Changing a minibinder against a Streptomyces restriction endonuclease

An arginine on one of the target's helices is the most distinctive residue of this site, standing where a cluster of other arginines meets a hydrophobic patch of leucine, isoleucine, alanine and valine. The target is a restriction endonuclease from Streptomyces, or possibly one domain of it, and the binder is a helical minibinder of 91 residues. All structures here are computed, as is every judgement of whether a change strengthens, weakens or preserves binding.

The target sequence is: MTYGSIVHDPTSSLDADIPLDRSLHEQLAATVLSWTPGDDSLPPTADIEQVALRLTGYANLLVREVQSTAMALPRDGQASTVAARTLAHIAIGEAIRRLSVPPVPGRHPLRVAQSQARLVRALHVALDRVLAAAPVSVTSP

The starting binder is: MSKEEEELFNELFPPEFIDLIADDLAEDDDEIDEDDLELAKKFGTKLALFIARSIVKNGYEPDYETIQRLQQEKKEEFKKERKELKKKRKQ

This is the structural model for those sequences.
């Protein structure tokens, strides 16, 4: 199962392939949510703004994955399928609203970054639920 | 709350989702303090319970527009309650 393709420079992976690096974005979201307004350890405002932009870009990709996966769920009436699709609708709706409208002018960058961090965390939960609810079209043993 | 409703609520609305909903409810307001966040979570939980009960009782999946409308209604209720509580605490 190990791919032997080594076309990517290992050091360029430090720039992170945003769509495929869930662990990194989970860690980033948790870090952002740990920040407290007025804390002496807060990064400079420009860095907080860059983190918010990174989380926004990731959320945009994640929304598409959640939407695509949720649309593939069967309309079979099963409670798990209904629950997963409802969760996805809520997360997608919040994401669309938040990603389609610029931040409120003058809003503190930390609040913006934390809002995007919460969105990413909820989208990950939604994705997990729709994946878990996908029909176990069991690949034959 | 019935056992069936509680199970559906817990399945549908993990803490990450309550946090998302609460964040949305408070989105229009500035200078959100810790009490405001707790109030927003309270209203977010109320919205979650309403949705869960609708699924259990009516046996249907709310669509995107219905969820958006319910979220907007709860946002207005949050704003009203917040204003009332801030007014009372200043007296």
């Amino acid at each position: 199962m190990t791919y032997g393709s080594i076309v990517h420079d290992p050091t360029s992976s430090l720039d992170a392939d945003i769509p495929l690096d869930r662990s990194l974005h989970e860690q980033l979201a948790a870090t952002v949510l740990s920040w407290t307004p007025g804390d002496d350890s807060l990064p400079p405002t420009a860095d907080i703004e860059q983190v918010a932009l990174r989380l926004t870009g990731y959320a945009n990709l994640l929304v598409r994955e959640v939407q695509s996966t949720a649309m593939a769920l069967p309309r079979d009436g099963q409670a798990s399928t209904v629950a997963a699709r409802t969760l996805a609708h809520i997360a997608i709706g919040e994401a669309i609203r938040r990603l389609s409208v610029p931040p409120v002018p003058g809003r503190h960058p930390l609040r913006v970054a934390q809002s995007q961090a919460r969105l990413v965390r909820a989208l990950h939960v939604a994705l997990d639920r729709v994946l878990a609810a996908a029909p176990v079209s069991v690949t034959s043993p | 709350m019935s056992k069936e409703e509680e199970e559906l609520f817990n399945e549908l609305f993990p803490p990450e989702f309550i946090d998302l909903i609460a964040d949305d409810l408070a989105e229009d307001d500035d200078e959100i303090d810790e009490d405001d966040l707790e109030l927003a979570k309270k209203f977010g939980t109320k919205l979650a319970l309403f949705i869960a009960r609708s699924i259990v009782k009516n046996g249907y999946e709310p669509d995107y527009e219905t969820i958006q409308r319910l979220q907007q209604e709860k946002k207005e209720e949050f704003k009203k309650e917040r204003k009332e509580l801030k007014k009372k605490r200043k007296q």

That arginine is Arg118. Every residue I mention from number 79 upward belongs to the target, and the lower numbers belong to the binder. At the start, the binder lays Leu12, Phe13, Phe17 and Leu20 along the patch around Leu87, Ile90 and Ala122, while the acidic end of its second helix faces Arg97, Arg98 and Arg118. Each variant is made from the running best and compared with it.

Relative to the starting design, the variant with proline in place of Gln68 is predicted to bind about the same. Neither residue holds a steady contact with the target from this spot in the fourth helix, though nearby Tyr64 comes to rest against His89. Proline usually strains a helix, but no cost shows here. The starting design remains the running best.

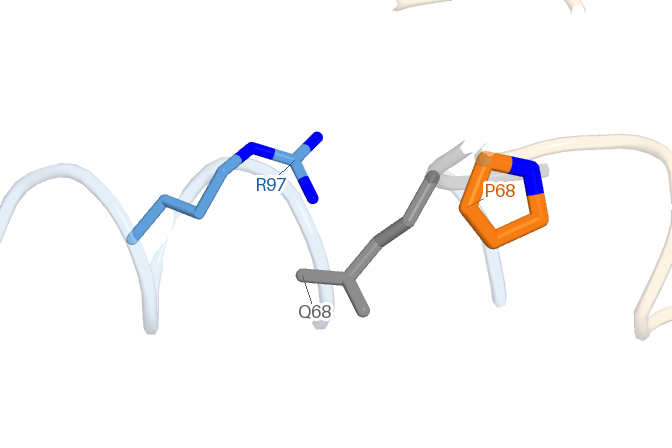
Proline in place of binder Gln68, with the old side chain in gray, the new one in orange and the target's Arg97 in blue. In every panel, a dashed line is a polar contact in that particular model; some don't hold up in repeat predictions, and the text doesn't count them.

For the variant with serine in place of Asp23, the computed verdict is an impaired binder. From the second helix, the aspartate forms salt bridges with Arg98 and Arg118 and a hydrogen bond to Ser115. Serine is short and uncharged, and only grazes Arg118. I infer that this basic pocket favors a carboxylate, and Asp23 stays.

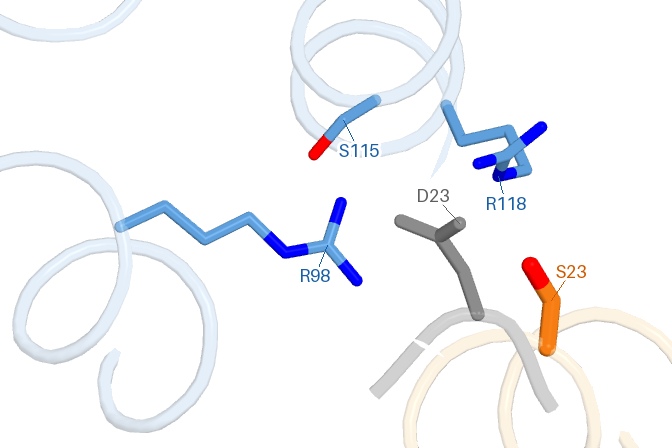
Serine in place of binder Asp23, with the target's Arg98, Ser115 and Arg118.

Following a change to serine in place of Ala26, the binder is expected to hold the target as tightly as the running best. This residue, late in the second helix, hydrogen bonds to Arg111 through its backbone, which serine does equally well. The hydroxyl adds no contact, and the change is not kept.

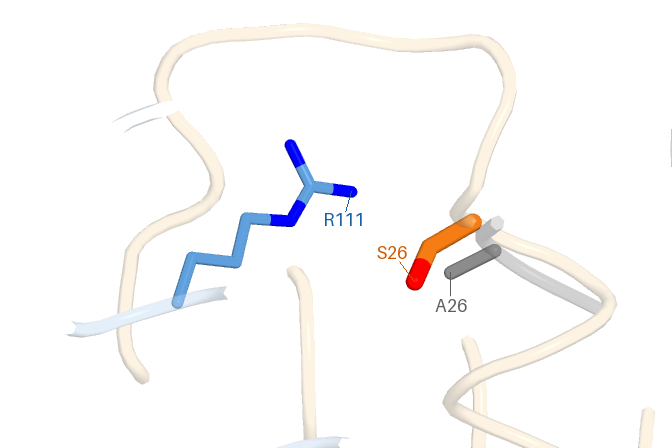
Serine in place of binder Ala26, beside the target's Arg111.

For tyrosine in place of Ile51, predicted binding is higher. The isoleucine, in the third helix, hardly reaches Thr86 and Ile90, whereas the longer aromatic side chain settles against Ile90. Phe13 and Leu20 also gain contact with Leu87 and Ala91, while Gln71 loses its hydrogen bond to Glu94. Fuller coverage of the hydrophobic patch is the likely benefit, and this variant becomes the running best.

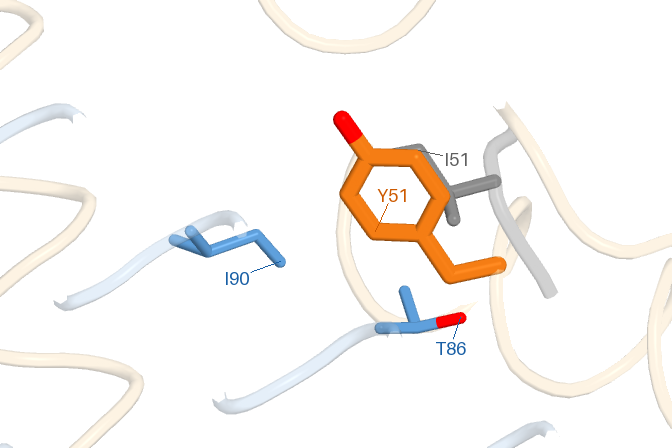
Tyrosine in place of binder Ile51, with the target's Thr86 and Ile90.

With glutamine in place of Glu31, modelled binding is maintained. The glutamate sits in the loop after the second helix and merely brushes Arg111, and glutamine makes no steady contact. A charge this peripheral seems to matter little, even near an arginine. The running best is unchanged.

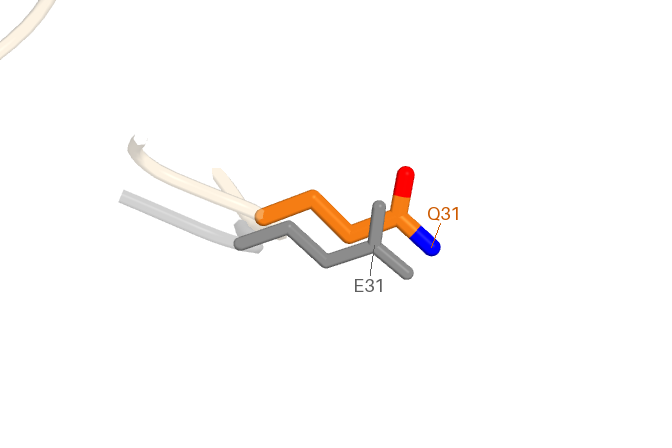
Glutamine in place of binder Glu31, with no target residue close enough to be drawn.

With glutamate in place of Asp19, the model has the target engaged better than by the running best. The aspartate, in the second helix, lies against Arg118 without forming a salt bridge. Glutamate, one methylene longer, forms one with Arg121, so the same charge appears more useful with extra reach. Elsewhere, Leu20 gains a backbone hydrogen bond to Arg98. Glu19 is carried forward with Tyr51.

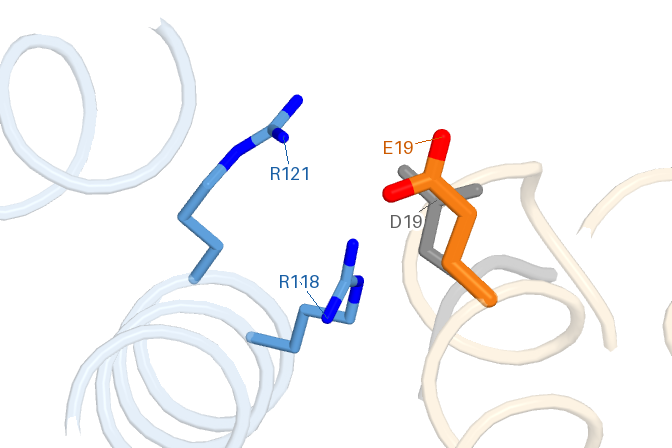
Glutamate in place of binder Asp19, with the target's Arg118 and Arg121.

Relative to the running best, a variant with aspartate in place of Glu11, threonine in place of Glu16 and asparagine in place of Glu27 is expected to bind about the same. Asp11 keeps the backbone hydrogen bond to Arg129 but leaves Ala83, and Thr16 stays against Arg121 and Ala122 but leaves Val125. Asn27 gives up a salt bridge with Arg97, while keeping the backbone hydrogen bond to Arg107 and adding another through its side chain. Gains and losses may cancel, and none of these changes is kept.

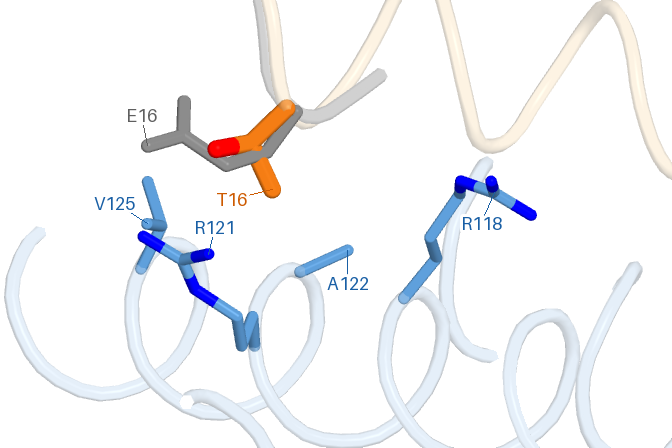
Threonine in place of binder Glu16, with the target's Arg118, Arg121, Ala122 and Val125.

The variant with glutamate in place of Asp23 is judged, by computation, an impaired binder. In the running best, the aspartate pairs with Arg111 as well as Arg98 and Arg118. Glutamate keeps the latter pairings and the hydrogen bond to Ser115, but loses Arg111. The pose shifts, and Ala26 loses its backbone bond to Arg111 too. In this setting the longer side chain seems to fit less easily, so Asp23 stays.

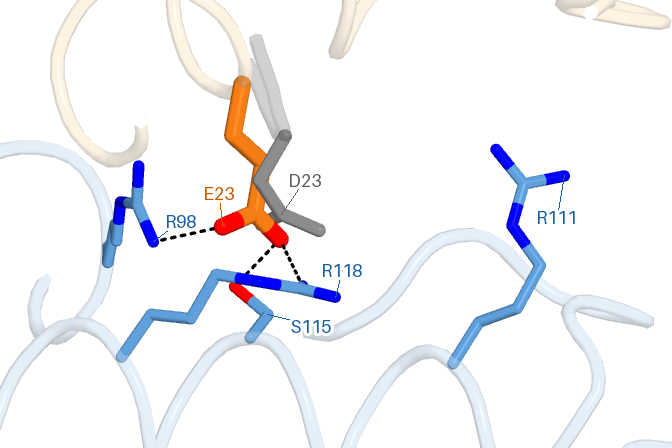
Glutamate in place of binder Asp23, with the target's Arg98, Arg111, Ser115 and Arg118.

Following a change to glutamine in place of Glu11, the model expects binding as tight as that of the running best. From the first helix, both residues touch Ala83 and hydrogen bond to Arg129 through the backbone. Neither contact needs a charge, which would explain the tolerance. The change is not kept.

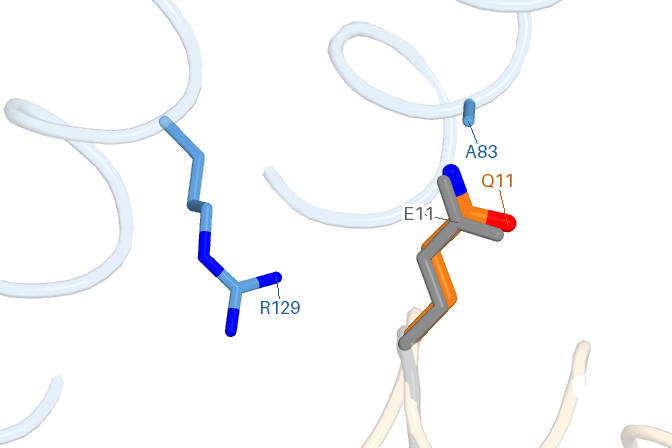
Glutamine in place of binder Glu11, with the target's Ala83 and Arg129.

For threonine in place of Ala26, computed binding is steady. Threonine keeps the backbone hydrogen bond to Arg111 and adds one from its side chain. However, the salt bridges from Asp23 to Arg111 and from Asp30 to Arg107 disappear, so the new bond may be only a trade. Ala26 stays.

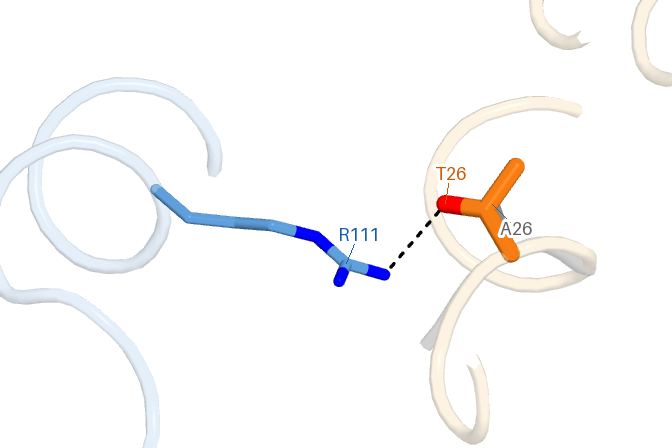
Threonine in place of binder Ala26, beside the target's Arg111.

With aspartate in place of Glu11, glycine in place of Asp23 and serine in place of Asp29, predicted binding is greatly reduced. Asp11 still bonds to Arg129. Gly23 loses all the aspartate's salt bridges and its bond to Ser115, and Ser29, in the loop, loses a backbone bond to Arg111. I suspect the glycine most, given the result with serine at that position, but these changes cannot be separated. All are dropped.

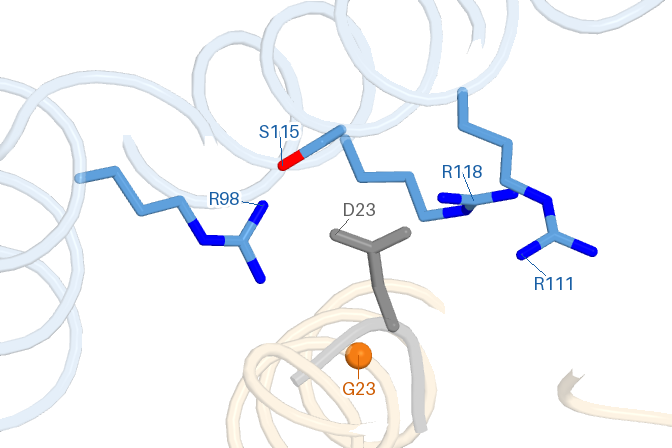
Glycine in place of binder Asp23, with the target's Arg98, Arg111, Ser115 and Arg118.

With threonine in place of Glu61, the target is predicted to be engaged far worse than by the running best. From the loop before the fourth helix, the glutamate lies against Thr86 and hydrogen bonds to it. The shorter threonine keeps the touch but not the bond, and Glu11 and Leu12 slip from Ala83 and Thr86. Glu61 may steady this edge of the interface, though the contacts hardly explain so large a drop. It is retained.

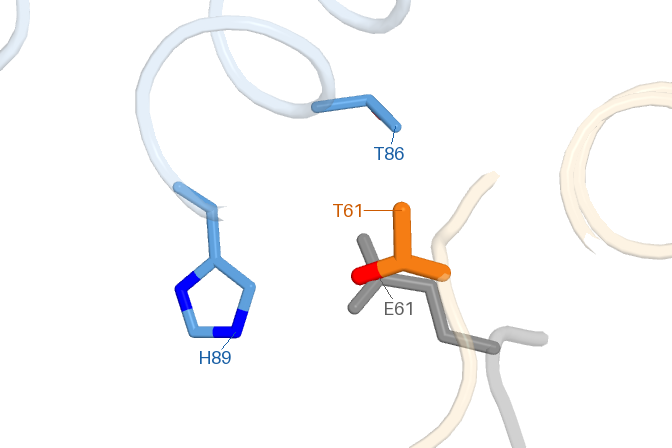
Threonine in place of binder Glu61, with the target's Thr86 and His89.

Relative to the running best, the variant with alanine in place of Leu12 is predicted to bind worse. The leucine reaches from the first helix across Ala83, Thr86 and Leu87, while alanine touches only Ala83. Leu8 and Ile55 pick up contacts nearby, but apparently cannot make up for the missing hydrophobic bulk. Leu12 stays.

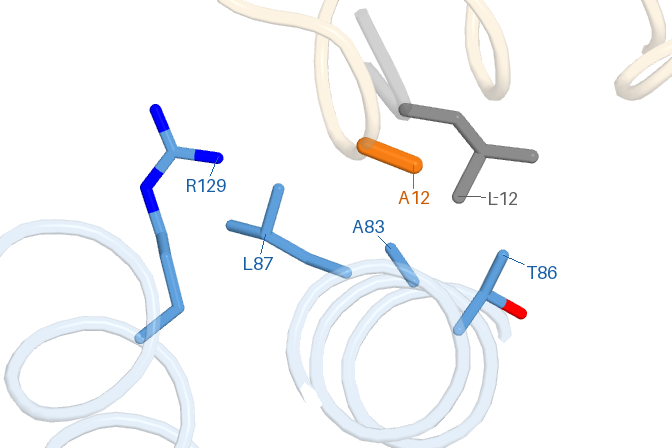
Alanine in place of binder Leu12, with the target's Ala83, Thr86, Leu87 and Arg129.

For the variant with isoleucine in place of Glu27, the computed verdict is a severely impaired binder. At the end of the second helix, the glutamate has a salt bridge with Arg97 and a backbone hydrogen bond to Arg107. Isoleucine loses both and simply leans on Arg98. The earlier variant carrying asparagine also lacked the salt bridge and held level, so polarity and the link to Arg107 may matter more than charge. The change is dropped.

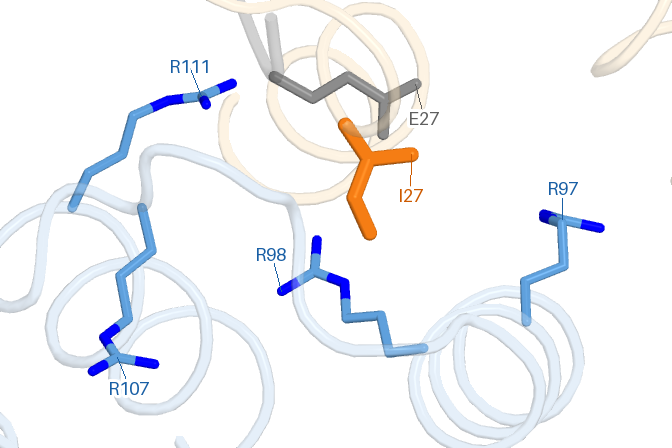
Isoleucine in place of binder Glu27, with the target's Arg97, Arg98, Arg107 and Arg111.

Following a change to aspartate in place of Glu65, the binder is expected to hold the target less tightly. Neither residue has a steady target contact, so there is no direct explanation. Aspartate is a poorer helix former and might disturb the fourth helix, but that is a guess, particularly as proline was tolerated nearby. Glu65 stays.

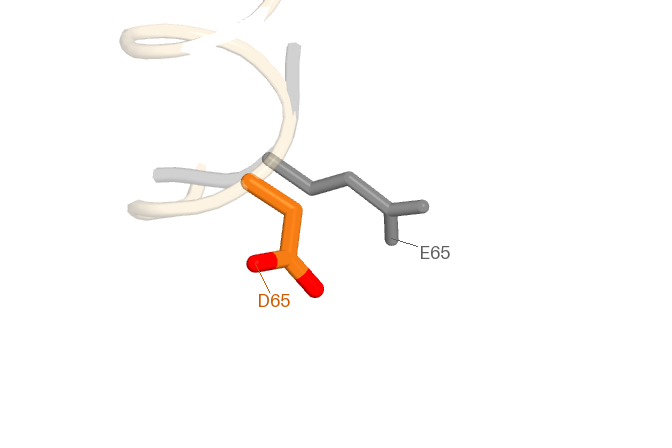
Aspartate in place of binder Glu65, with the old binder laid onto the new pose and no target residue close enough to be drawn.

For lysine in place of Phe17, predicted binding is much lower. From the second helix, the phenylalanine covers Leu87, Ile90, Ala91, Ala122 and Val125. Lysine makes only glancing contact with Glu94 and Ala122, and Phe13 comes off Ile90 as well. A positive charge is probably costly on a hydrophobic patch bordered by arginines, and the change is dropped.

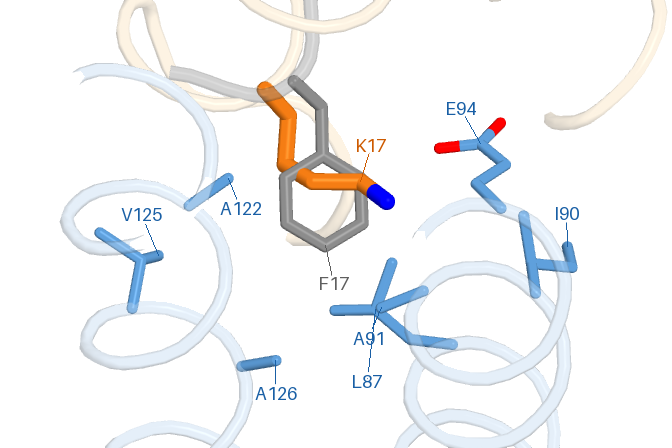
Lysine in place of binder Phe17, with the target's Leu87, Ile90, Ala91, Glu94, Ala122, Val125 and Ala126.

With glutamine in place of Phe17, glutamate in place of Asp23 and phenylalanine in place of Leu37, modelled binding is enhanced. Gln17 keeps only Ile90 of the old ring's partners, but unlike lysine it brings no charge. Glu23 holds Arg98, Arg118 and Ser115, without Arg111. In the third helix, where leucine scarcely reached Arg118, Phe37 now lies against it, as does Glu19. An aromatic ring suits an arginine's flat guanidinium group, which makes Phe37 a tempting explanation, but no variant isolates it. Glu23 alone was predicted to be unfavorable, so its effect may depend on its companions. All three changes enter the running best.

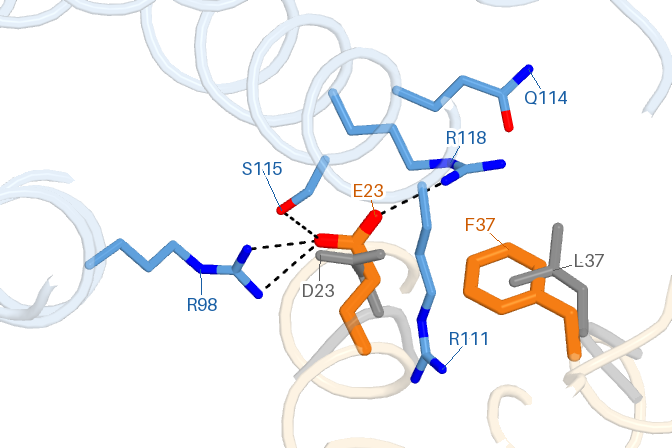
Glutamate in place of binder Asp23 and phenylalanine in place of binder Leu37, with the target's Arg98, Arg111, Gln114, Ser115 and Arg118.

With glutamate in place of Asn10, threonine in place of Ala26 and isoleucine in place of Val56, the model has the target engaged worse than by the running best. Position 10 only skims Arg129 either way, position 56 has no steady contact, and Thr26 again adds a hydrogen bond to Arg111. Elsewhere, Tyr51 leaves Ile90, and Glu19 trades its contact with Arg118 for a salt bridge with Arg121. The lost packing may be the cost, but I cannot assign it to one change. None is kept.

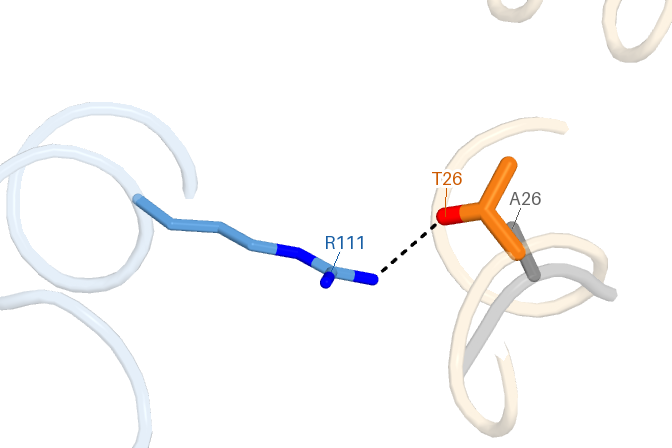
Threonine in place of binder Ala26, beside the target's Arg111.

Relative to the running best, the variant with lysine in place of Glu23 is predicted to bind far worse. The salt bridges with Arg98 and Arg118 and the bond to Ser115 vanish, lysine finds no steady partner, and the binder takes a different pose. Repulsion from the arginines is the natural reading, and Glu23 stays.

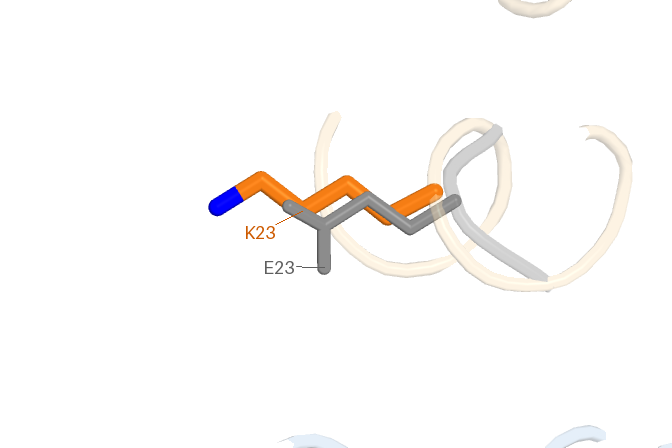
Lysine in place of binder Glu23, with the old binder laid onto the new pose and no target residue close enough to be drawn.

The best design overall therefore differs from the start by Gln17, Glu19, Glu23, Phe37 and Tyr51. It is predicted to bind far better than the starting design, with a confidently modelled interface.

Its sequence is: MSKEEEELFNELFPPEQIELIAEDLAEDDDEIDEDDFELAKKFGTKLALFYARSIVKNGYEPDYETIQRLQQEKKEEFKKERKELKKKRKQ

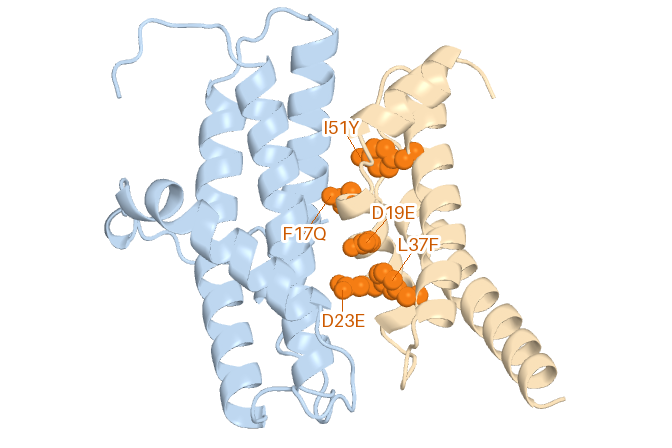
The whole final complex, with the target in pale blue, the binder in pale orange and the side chains that differ from the start as orange spheres.

The predictions favor a binder that meets this target's arginines with acids and its hydrophobic patch with bulk. The clearest preference is for a carboxylate at position 23, between Arg98 and Arg118: aspartate when changed alone, or glutamate in the company of Gln17 and Phe37. Glutamate is favored at 19, within reach of Arg121 or, in the final model, Arg118, which Phe37 also covers. Asp24 pairs with Arg97 and Arg98, and the backbone at 26, 27 and 29 holds Arg111 and Arg107, with a polar side chain preferred at 27. On the patch, the models favor leucine at 12 and tyrosine at 51, with Phe13 and Leu20 staying in contact, and a long polar glutamate at 61 near Thr86 and His89. Position 17 can be phenylalanine or, in the final combination, glutamine. The predictions disfavor lysine at 17 or 23, a small neutral residue at 23, isoleucine at 27, and shorter side chains at 12, 61 and, for unclear reasons, 65.